The target is the bacterial TrpR-like protein YerC/YecD: MSQVSNYPVNKDIFYEIRDEFLWVLADLRNADDVKAFYSDFFTKTERIMFAKRLAIAFMIRQGMKYDDIRRVLHVSTSTISAVAAWMEKGGDGVKRVIDRLSAEHKMLQFWKKVRREVVEYFINPRMTHETR

The starting design is a 74-residue, three-helix minibinder: DSFFNESFLERLLEEKSPEIVFIILFAMFQFLFMLLESQENSENPDEEIIENLEEDLETLNKFMEQVAKIIESQ

Predicted starting complex, target first:
């Protein structure tokens, strides 16, 4: 049974639970800690959803059109619009994280693939080659 | 009352590289954004919690911008 119930504990307990999670994040020391936490704490479905939302943000930042993002990532236009709204609400800080993720970083194979798709899009969108 | 004060950011930067601090702040932003969406979609949204989450998200964005400037200056 899927439960999204946020059955409210009182506000004090809500903030206590929130703060405990924030402290777990604050204790992460390096990229290995971050990777281990992300892999262990989130379900596979949640990890895929996060990865796609970040890829959407990156592709929007690089100037890809929504129709092309939709085809590459197999996401709905409404999902793309939600990410765009999120980035606008987050302002420049979120954009800087997205731009930093565009830098080559060997720990994230998913991002290596995403960056290749963006480069190929701007070189020749009609001839995008996913050769493996 | 705010978890995210300037002392908090200063402590993170004293203990960790700016690149790691940026990743941590981003993860905190994503977590609070998920909580905000959950609250806004609940049957009984709590406006005070929503307002506090929105304020914290704005503060995290400001912190990420400050850290990004530090990274760029190095």
């Amino acid at each position: 049974m899927s439960q999204v119930s946020n059955y409210p504990v009182n506000k004090d307990i809500f903030y206590e639970i929130r703060d405990e999670f924030l402290w777990v994040l604050a204790d992460l020391r390096n990229a290995d800690d971050v990777k281990a936490f992300y892999s262990d704490f989130f379900t596979k479905t949640e990890r895929i959803m996060f990865a796609k939302r970040l890829a959407i943000a990156f592709m929007i930042r690089q100037g890809m059109k929504y129709d092309d993002i939709r085809r590459v990532l197999h996401v709905s236009t409404s999902t793309i619009s939600a990410v765009a709204a999120w980035m606008e609400k987050g302002g420049d800080g979120v954009k800087r994280v997205i731009d930093r993720l565009s830098a080559e970083h060997k720990m994230l194979q998913f991002w290596k693939k995403v960056r290749r798709e963006v480069v190929e899009y701007f070189i020749n969108p009609r001839m995008t080659h996913e050769t493996r | 009352d705010s978890f995210f004060n300037e002392s908090f950011l200063e402590r993170l930067l004293e203990e960790k590289s700016p690149e790691i601090v940026f990743i941590i702040l981003f993860a905190m932003f994503q977590f609070l954004f998920m909580l905000l969406e959950s609250q806004e979609n609940s049957e009984n949204p709590d406006e005070e919690i929503i307002e506090n989450l929105e304020e914290d998200l704005e503060t995290l964005n400001k912190f990420m911008e400050q850290v990004a400037k530090i990274i760029e200056s190095q």

The site is mostly helical. The target offers hydrophobic side chains such as Phe14, Leu22, Leu25, Phe50 and Trp86, along with basic ones such as Arg18, Arg53, Lys89 and Arg96. All structures and binding effects here come from computation, not measurement. Each variant is compared with the working design, meaning the best so far, and every swap is in the binder.

## Ala27Met

Ala27 sits in helix 2, with no contacts to assign because the starting design cannot be placed reliably on the target. With Ala27Met, predicted binding is enhanced, and this becomes the working design. The methionine rests against target Leu25 and Phe37, probably reaching a hydrophobic patch that alanine is too short to fill.

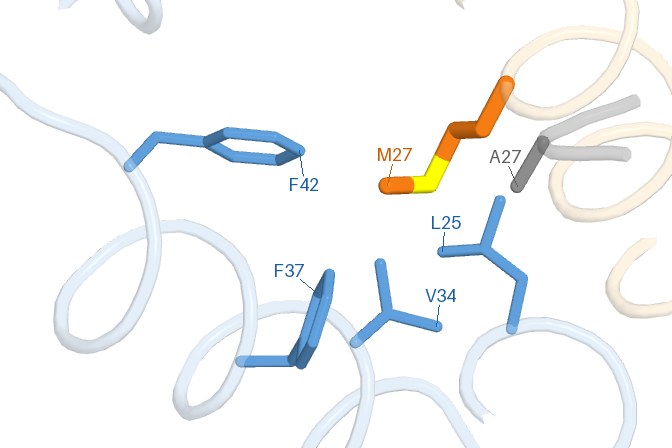
Ala27Met, with the old side chain in gray, the new one in orange, and target Leu25, Val34, Phe37 and Phe42 in blue. These views use one predicted model apiece and draw its polar contacts as dashes; the text goes by what most predictions agree on, which may be fewer bonds.

## Phe33Tyr

Phe33, in helix 2, lies against target Arg53 and Ala82. The binder bearing Phe33Tyr is predicted to stick about as well as the working design, so the swap is set aside. Tyrosine keeps the same neighbors, and its hydroxyl seems to find no partner.

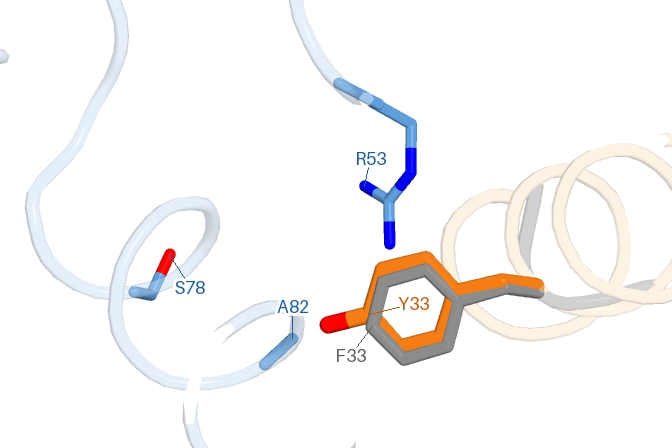
Phe33Tyr beside target Arg53, Ser78 and Ala82.

## Glu72Tyr

Glu72, in helix 3, forms a salt bridge with target Arg96. Given Glu72Tyr, the binder is expected to bind much as before, and glutamate stays. The tyrosine touches target Arg96 and Val97 and hydrogen-bonds to the arginine's backbone, apparently an even trade for the charge pair.

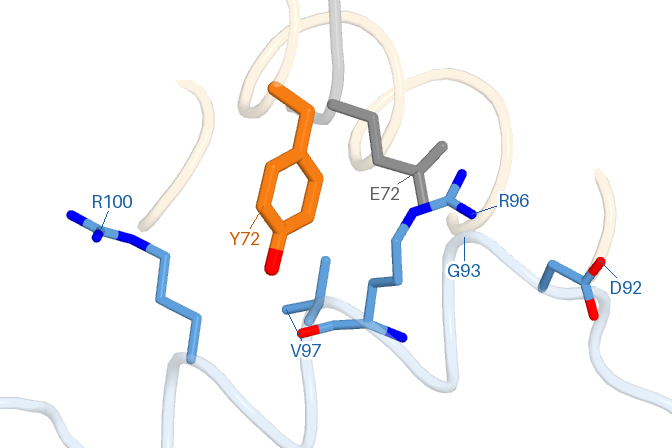
Glu72Tyr with target Arg96, Val97 and Arg100.

## Phe8Lys

Phe8, in helix 1, contacts target Ala26. The modeled complex suggests that Phe8Lys loosens binding, so it is dropped. Lysine leans on target Trp23 instead, and binder Phe31 loses touch with target Leu22. The ring at position 8 may help seat the nearby hydrophobic surface.

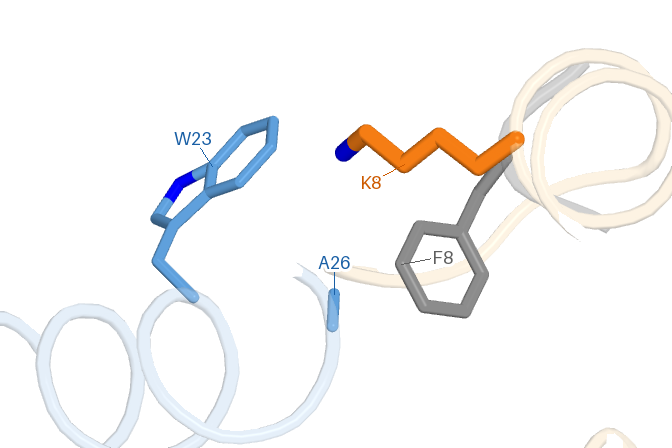
Phe8Lys near target Trp23 and Ala26.

## Glu65Ser

Glu65, in helix 3, only grazes target Lys89, Gly90 and Val94. The Glu65Ser variant is predicted to bind about as strongly and is not kept. Serine settles against target Gly90 and hydrogen-bonds to its backbone, though that bond may merely replace one with water.

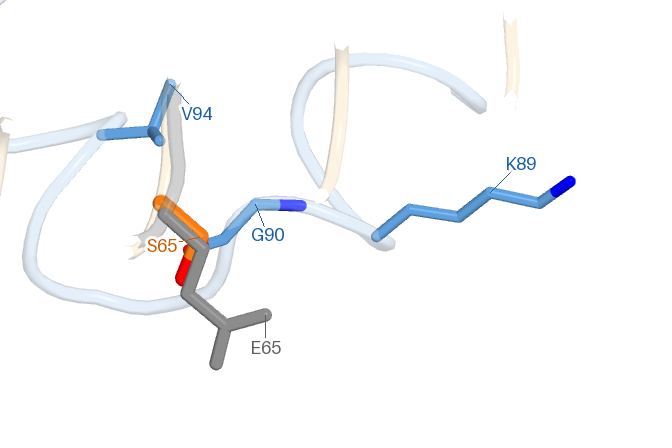
Glu65Ser alongside target Lys89, Gly90 and Val94.

## Ile49Tyr

Ile49, in helix 3, meets target Phe14. For Ile49Tyr, predicted binding is flat, and isoleucine remains. The larger ring reaches target Tyr15 as well as Phe14, but the added contact brings no evident advantage.

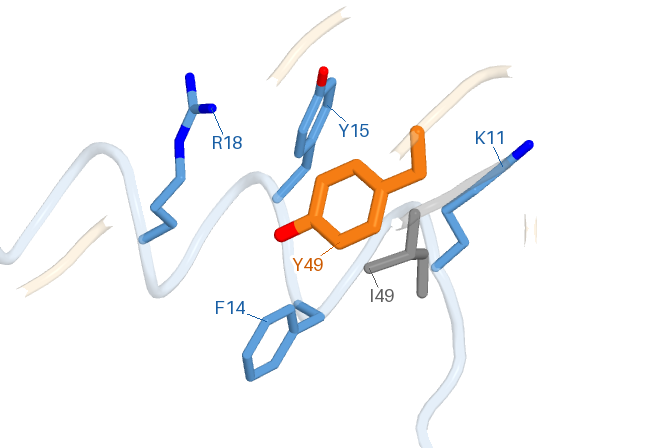
Ile49Tyr among target Lys11, Phe14, Tyr15 and Arg18.

## Lys16Phe

Lys16, in the loop before helix 2, hydrogen-bonds to the backbone of target Ala26 and Leu28. With Lys16Phe, predicted binding is greatly diminished, and the swap is rejected. The binder no longer has a dependable placement. A phenyl ring cannot donate hydrogen bonds as lysine's amino group does, so the loop has probably lost an anchor.

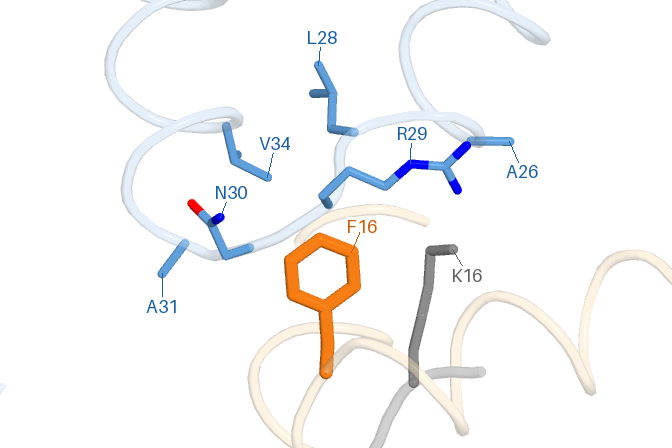
Lys16Phe with target Ala26, Leu28, Arg29 and Asn30.

## Gln30Asp

Gln30, in helix 2, sits against target Phe50 and Arg53. The binder bearing Gln30Asp is predicted to stick better than the working design and replaces it. Aspartate still touches Phe50 and now forms a salt bridge with Arg53, while binder Phe26 also reaches Phe50. Pairing the arginine's positive charge is the likely benefit.

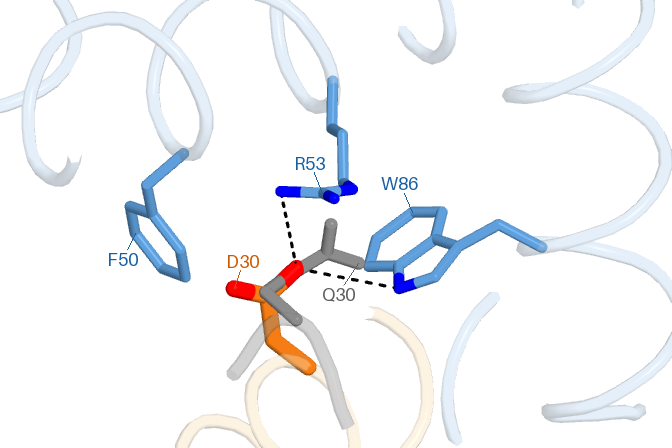
Gln30Asp beside target Phe50, Arg53 and Trp86.

## Glu65Ser with Asp30 in place

In the updated design, helix 3's Glu65 just brushes target Gly93. Given Glu65Ser, this binder is expected to bind no differently, so the working design stands. Serine skims target Gly90, Gly93 and Val94, suggesting that neither side chain contributes much here.

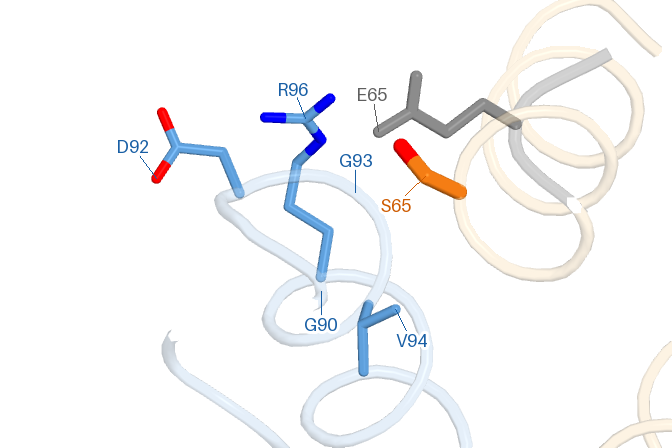
Glu65Ser near target Gly90, Gly93 and Val94.

## Phe31Trp/Leu32Arg/Leu35Phe

These swaps all fall in helix 2. Phe31 contacts target Arg18, Phe21 and Leu22; binder Leu32 shares Arg18 and Leu22; and binder Leu35 meets target Phe14 and Arg18. Modeling suggests that Phe31Trp/Leu32Arg/Leu35Phe loosens binding severely, and the set is discarded.

No reliable arrangement of the complex remains. Larger rings may crowd the interface, and the new arginine may repel target Arg18, but no single swap can be blamed.

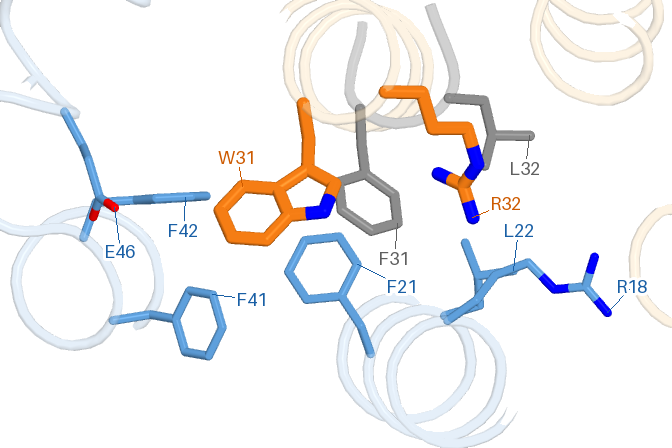
Phe31Trp and Leu32Arg with target Arg18, Phe21 and Leu22.

## Phe4Tyr

Phe4, in the binder's opening loop, rests on target Leu22. The Phe4Tyr variant is predicted to bind less strongly and is left behind. Tyrosine hardly reaches Leu22, perhaps because its hydroxyl favors water and draws the ring away from the leucine.

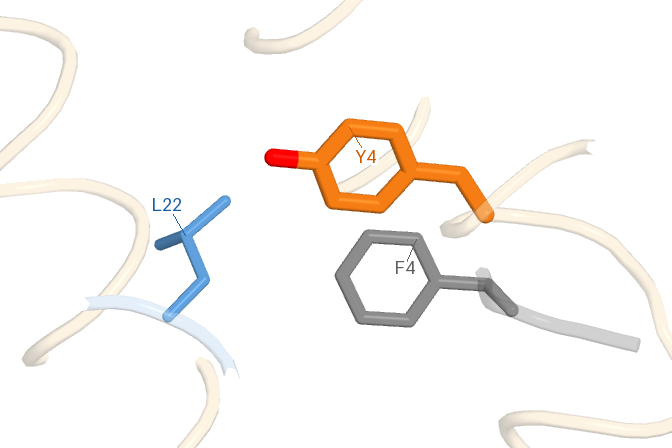
Phe4Tyr next to target Leu22.

## Phe22Ala/Phe33Tyr/Met34Gln

In helix 2, Phe22 touches target Val97, while binder Phe33 and Met34 only skim target Ala82 and Arg53, respectively. The prediction for Phe22Ala/Phe33Tyr/Met34Gln is that binding is up, and all three carry forward.

The alanine still meets target Val97, the tyrosine lies against target Trp86 and Lys89, and the glutamine engages Arg53. Binder Phe26 gains target Ile98, and binder Glu54 forms a salt bridge with Lys89, although binder Glu37 loses its bridge to Arg53. The helix may be settling into a closer fit. Phe33Tyr alone is neutral in an earlier design, so the credit belongs to the combination.

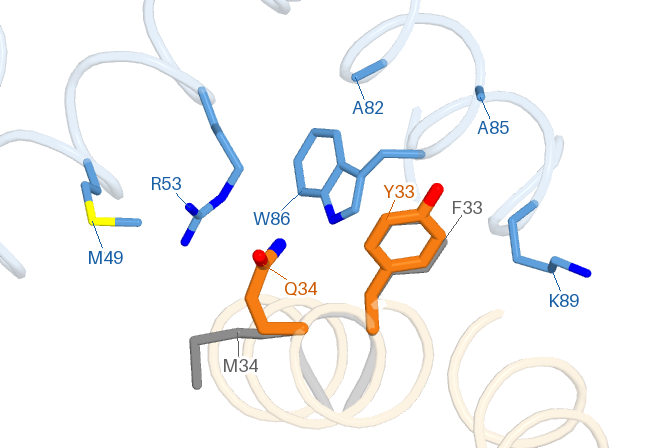
Phe33Tyr and Met34Gln among target Arg53, Ala82, Trp86 and Lys89.

## Leu12Gln

Leu12, in helix 1, touches target Ala26. With Leu12Gln, predicted binding is preserved, and the working design is unchanged. Glutamine keeps the contact and adds a hydrogen bond to that alanine's backbone, which may just offset the loss of a hydrophobic side chain.

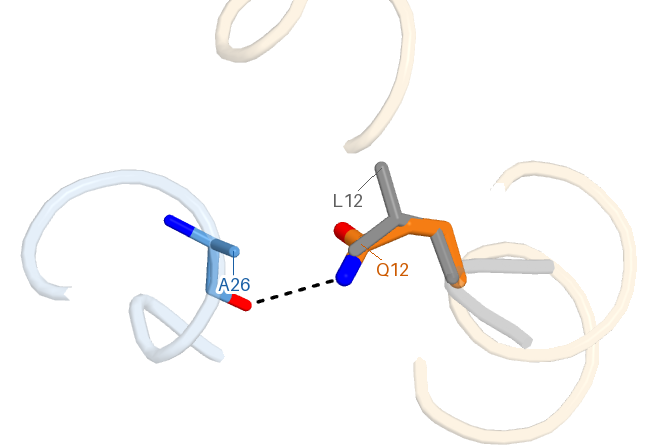
Leu12Gln beside target Ala26.

## Phe29Asn

Phe29, in helix 2, spreads across target Trp86, Lys89, Gly90 and Val94. The binder bearing Phe29Asn is expected to stick worse than the working design, so phenylalanine stays. Asparagine touches and hydrogen-bonds to Trp86 but gives up the other neighbors. The polar bond apparently cannot replace the ring's broad coverage.

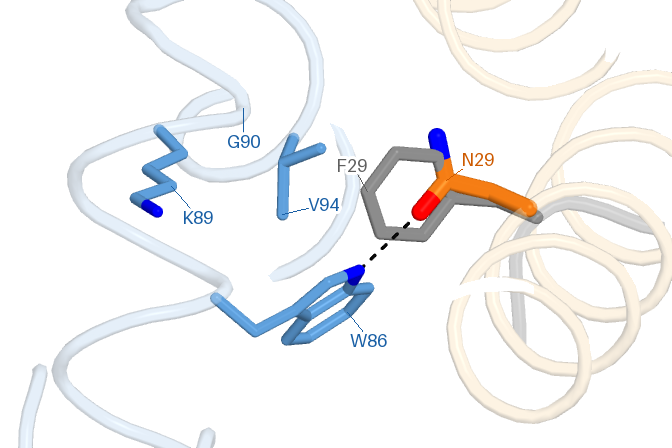
Phe29Asn with target Trp86, Lys89, Gly90 and Val94.

## Leu32Tyr

Leu32, in helix 2, nestles against target Arg18 and Leu22. Given Leu32Tyr, the binder is predicted to bind far worse, and the swap is rejected. Tyrosine retains both neighbors and even hydrogen-bonds to Arg18, so local contacts do not explain the drop. Its bulk may shift the binder, since binder Ala22 loses target Val97 and binder Asn61 loses target Gly91.

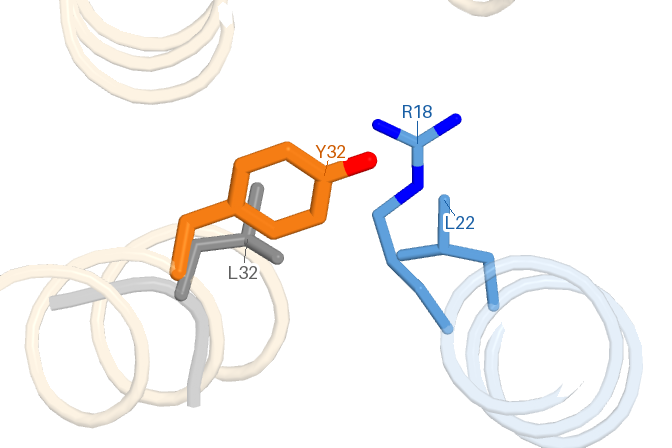
Leu32Tyr alongside target Arg18 and Leu22.

## Asp30Lys

Asp30, in helix 2, touches target Phe50 and pairs with target Arg53. The modeled complex suggests that Asp30Lys loosens binding, so aspartate is retained. Lysine contacts target Trp86 but puts a positive charge near Arg53, and binder Phe26 loses Phe50. Aspartate beats both glutamine and lysine here, which points to charge matching.

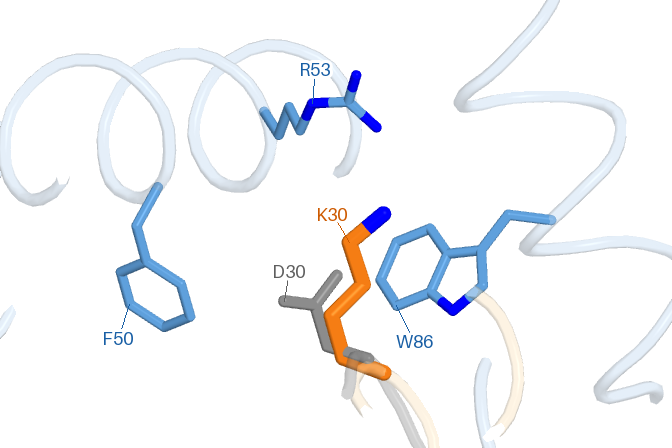
Asp30Lys near target Phe50, Arg53 and Trp86.

## Glu54Asn/Lys69Asp

In helix 3, Glu54 has a salt bridge to target Lys89, and binder Lys69 brushes target Arg96. For Glu54Asn/Lys69Asp, predicted binding is up, and both join the working design.

The asparagine hydrogen-bonds to Lys89, the aspartate forms a salt bridge with Arg96, and binder Asp30 gains target Trp86. Reversing the charge beside Arg96 plausibly helps, though neither swap is tested alone.

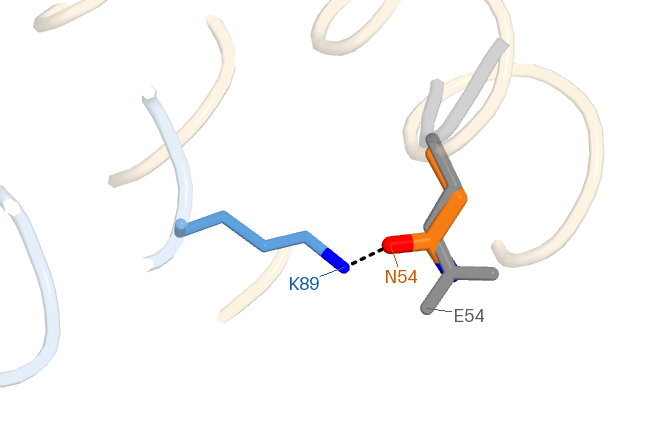
Glu54Asn next to target Lys89.

## Asn61Gly

Asn61, in helix 3, lies against target Gly90 and Gly91 and hydrogen-bonds to the target backbone at Gly90, Gly93 and Val94. With Asn61Gly, predicted binding is enhanced, and the swap is kept. Glycine only grazes Gly90 and Gly93, so the contacts do not account for the gain. Removing the side chain might ease crowding against this glycine-rich stretch.

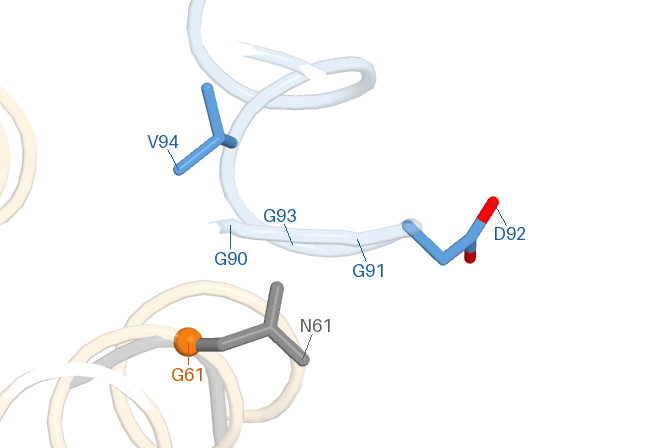
Asn61Gly with the target stretch from Gly90 to Val94.

## Leu35Arg

Leu35, in helix 2, contacts target Phe14 and Arg18. The binder bearing Leu35Arg is predicted to stick worse than the working design, so leucine stays. Arginine keeps Phe14 but loses Arg18, and binder Leu32 parts from target Leu22. A positive charge probably suits this hydrophobic, basic patch poorly.

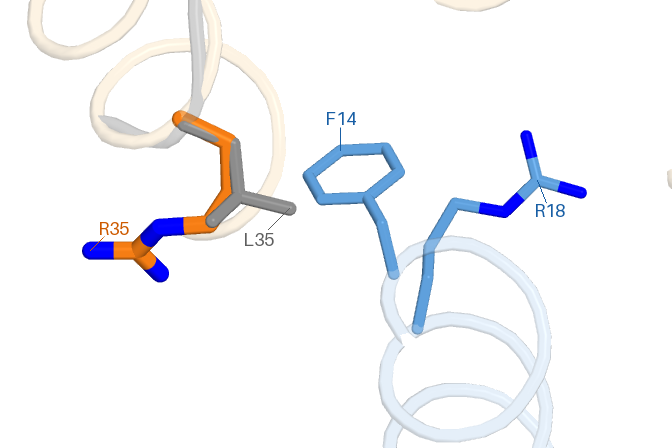
Leu35Arg beside target Phe14 and Arg18.

## What the predictions favor

The best design combines Phe22Ala/Ala27Met/Gln30Asp/Phe33Tyr/Met34Gln/Glu54Asn/Asn61Gly/Lys69Asp: DSFFNESFLERLLEEKSPEIVAIILFMMFDFLYQLLESQENSENPDEEIIENLNEDLETLGKFMEQVADIIESQ

It is predicted to bind far better than the start, with a confidently modeled interface.

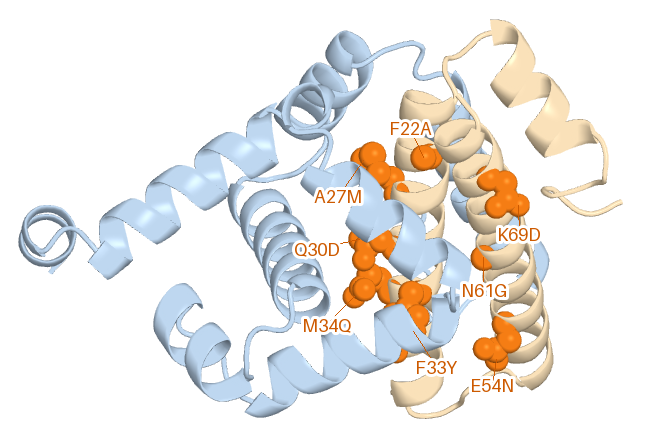
The final complex, with the target in pale blue, the binder in pale orange, and side chains that differ from the start as orange spheres.

The predictions favor a largely hydrophobic helix 2 at the center of the interface. Binder Met27 reaches target Leu25 and Phe37, while binder Phe26 and Phe29 cover the region around target Trp86. Binder Phe31, Leu32 and Leu35 fit the patch formed by target Phe14, Arg18 and Leu22. Toward the binder's N terminus, phenylalanine is preferred at positions 4 and 8, and Lys16 supplies hydrogen bonds to the target backbone.

Around that core, the models favor an acid at binder position 30, facing target Arg53, and glycine at 61. Binder Asp69, facing target Arg96, is supported together with binder Asn54, and the binder's Ala22, Tyr33 and Gln34 are likewise supported as a group. Binder positions 12, 49, 65 and 72 tolerate the swaps tried without improving.

The predictions argue against a positive charge at binder position 30 or 35, a bulky tyrosine at 32, a small polar residue at 29, and phenylalanine at 16. An extra hydrogen bond is not enough reason for a swap on this target, especially when it costs hydrophobic fit.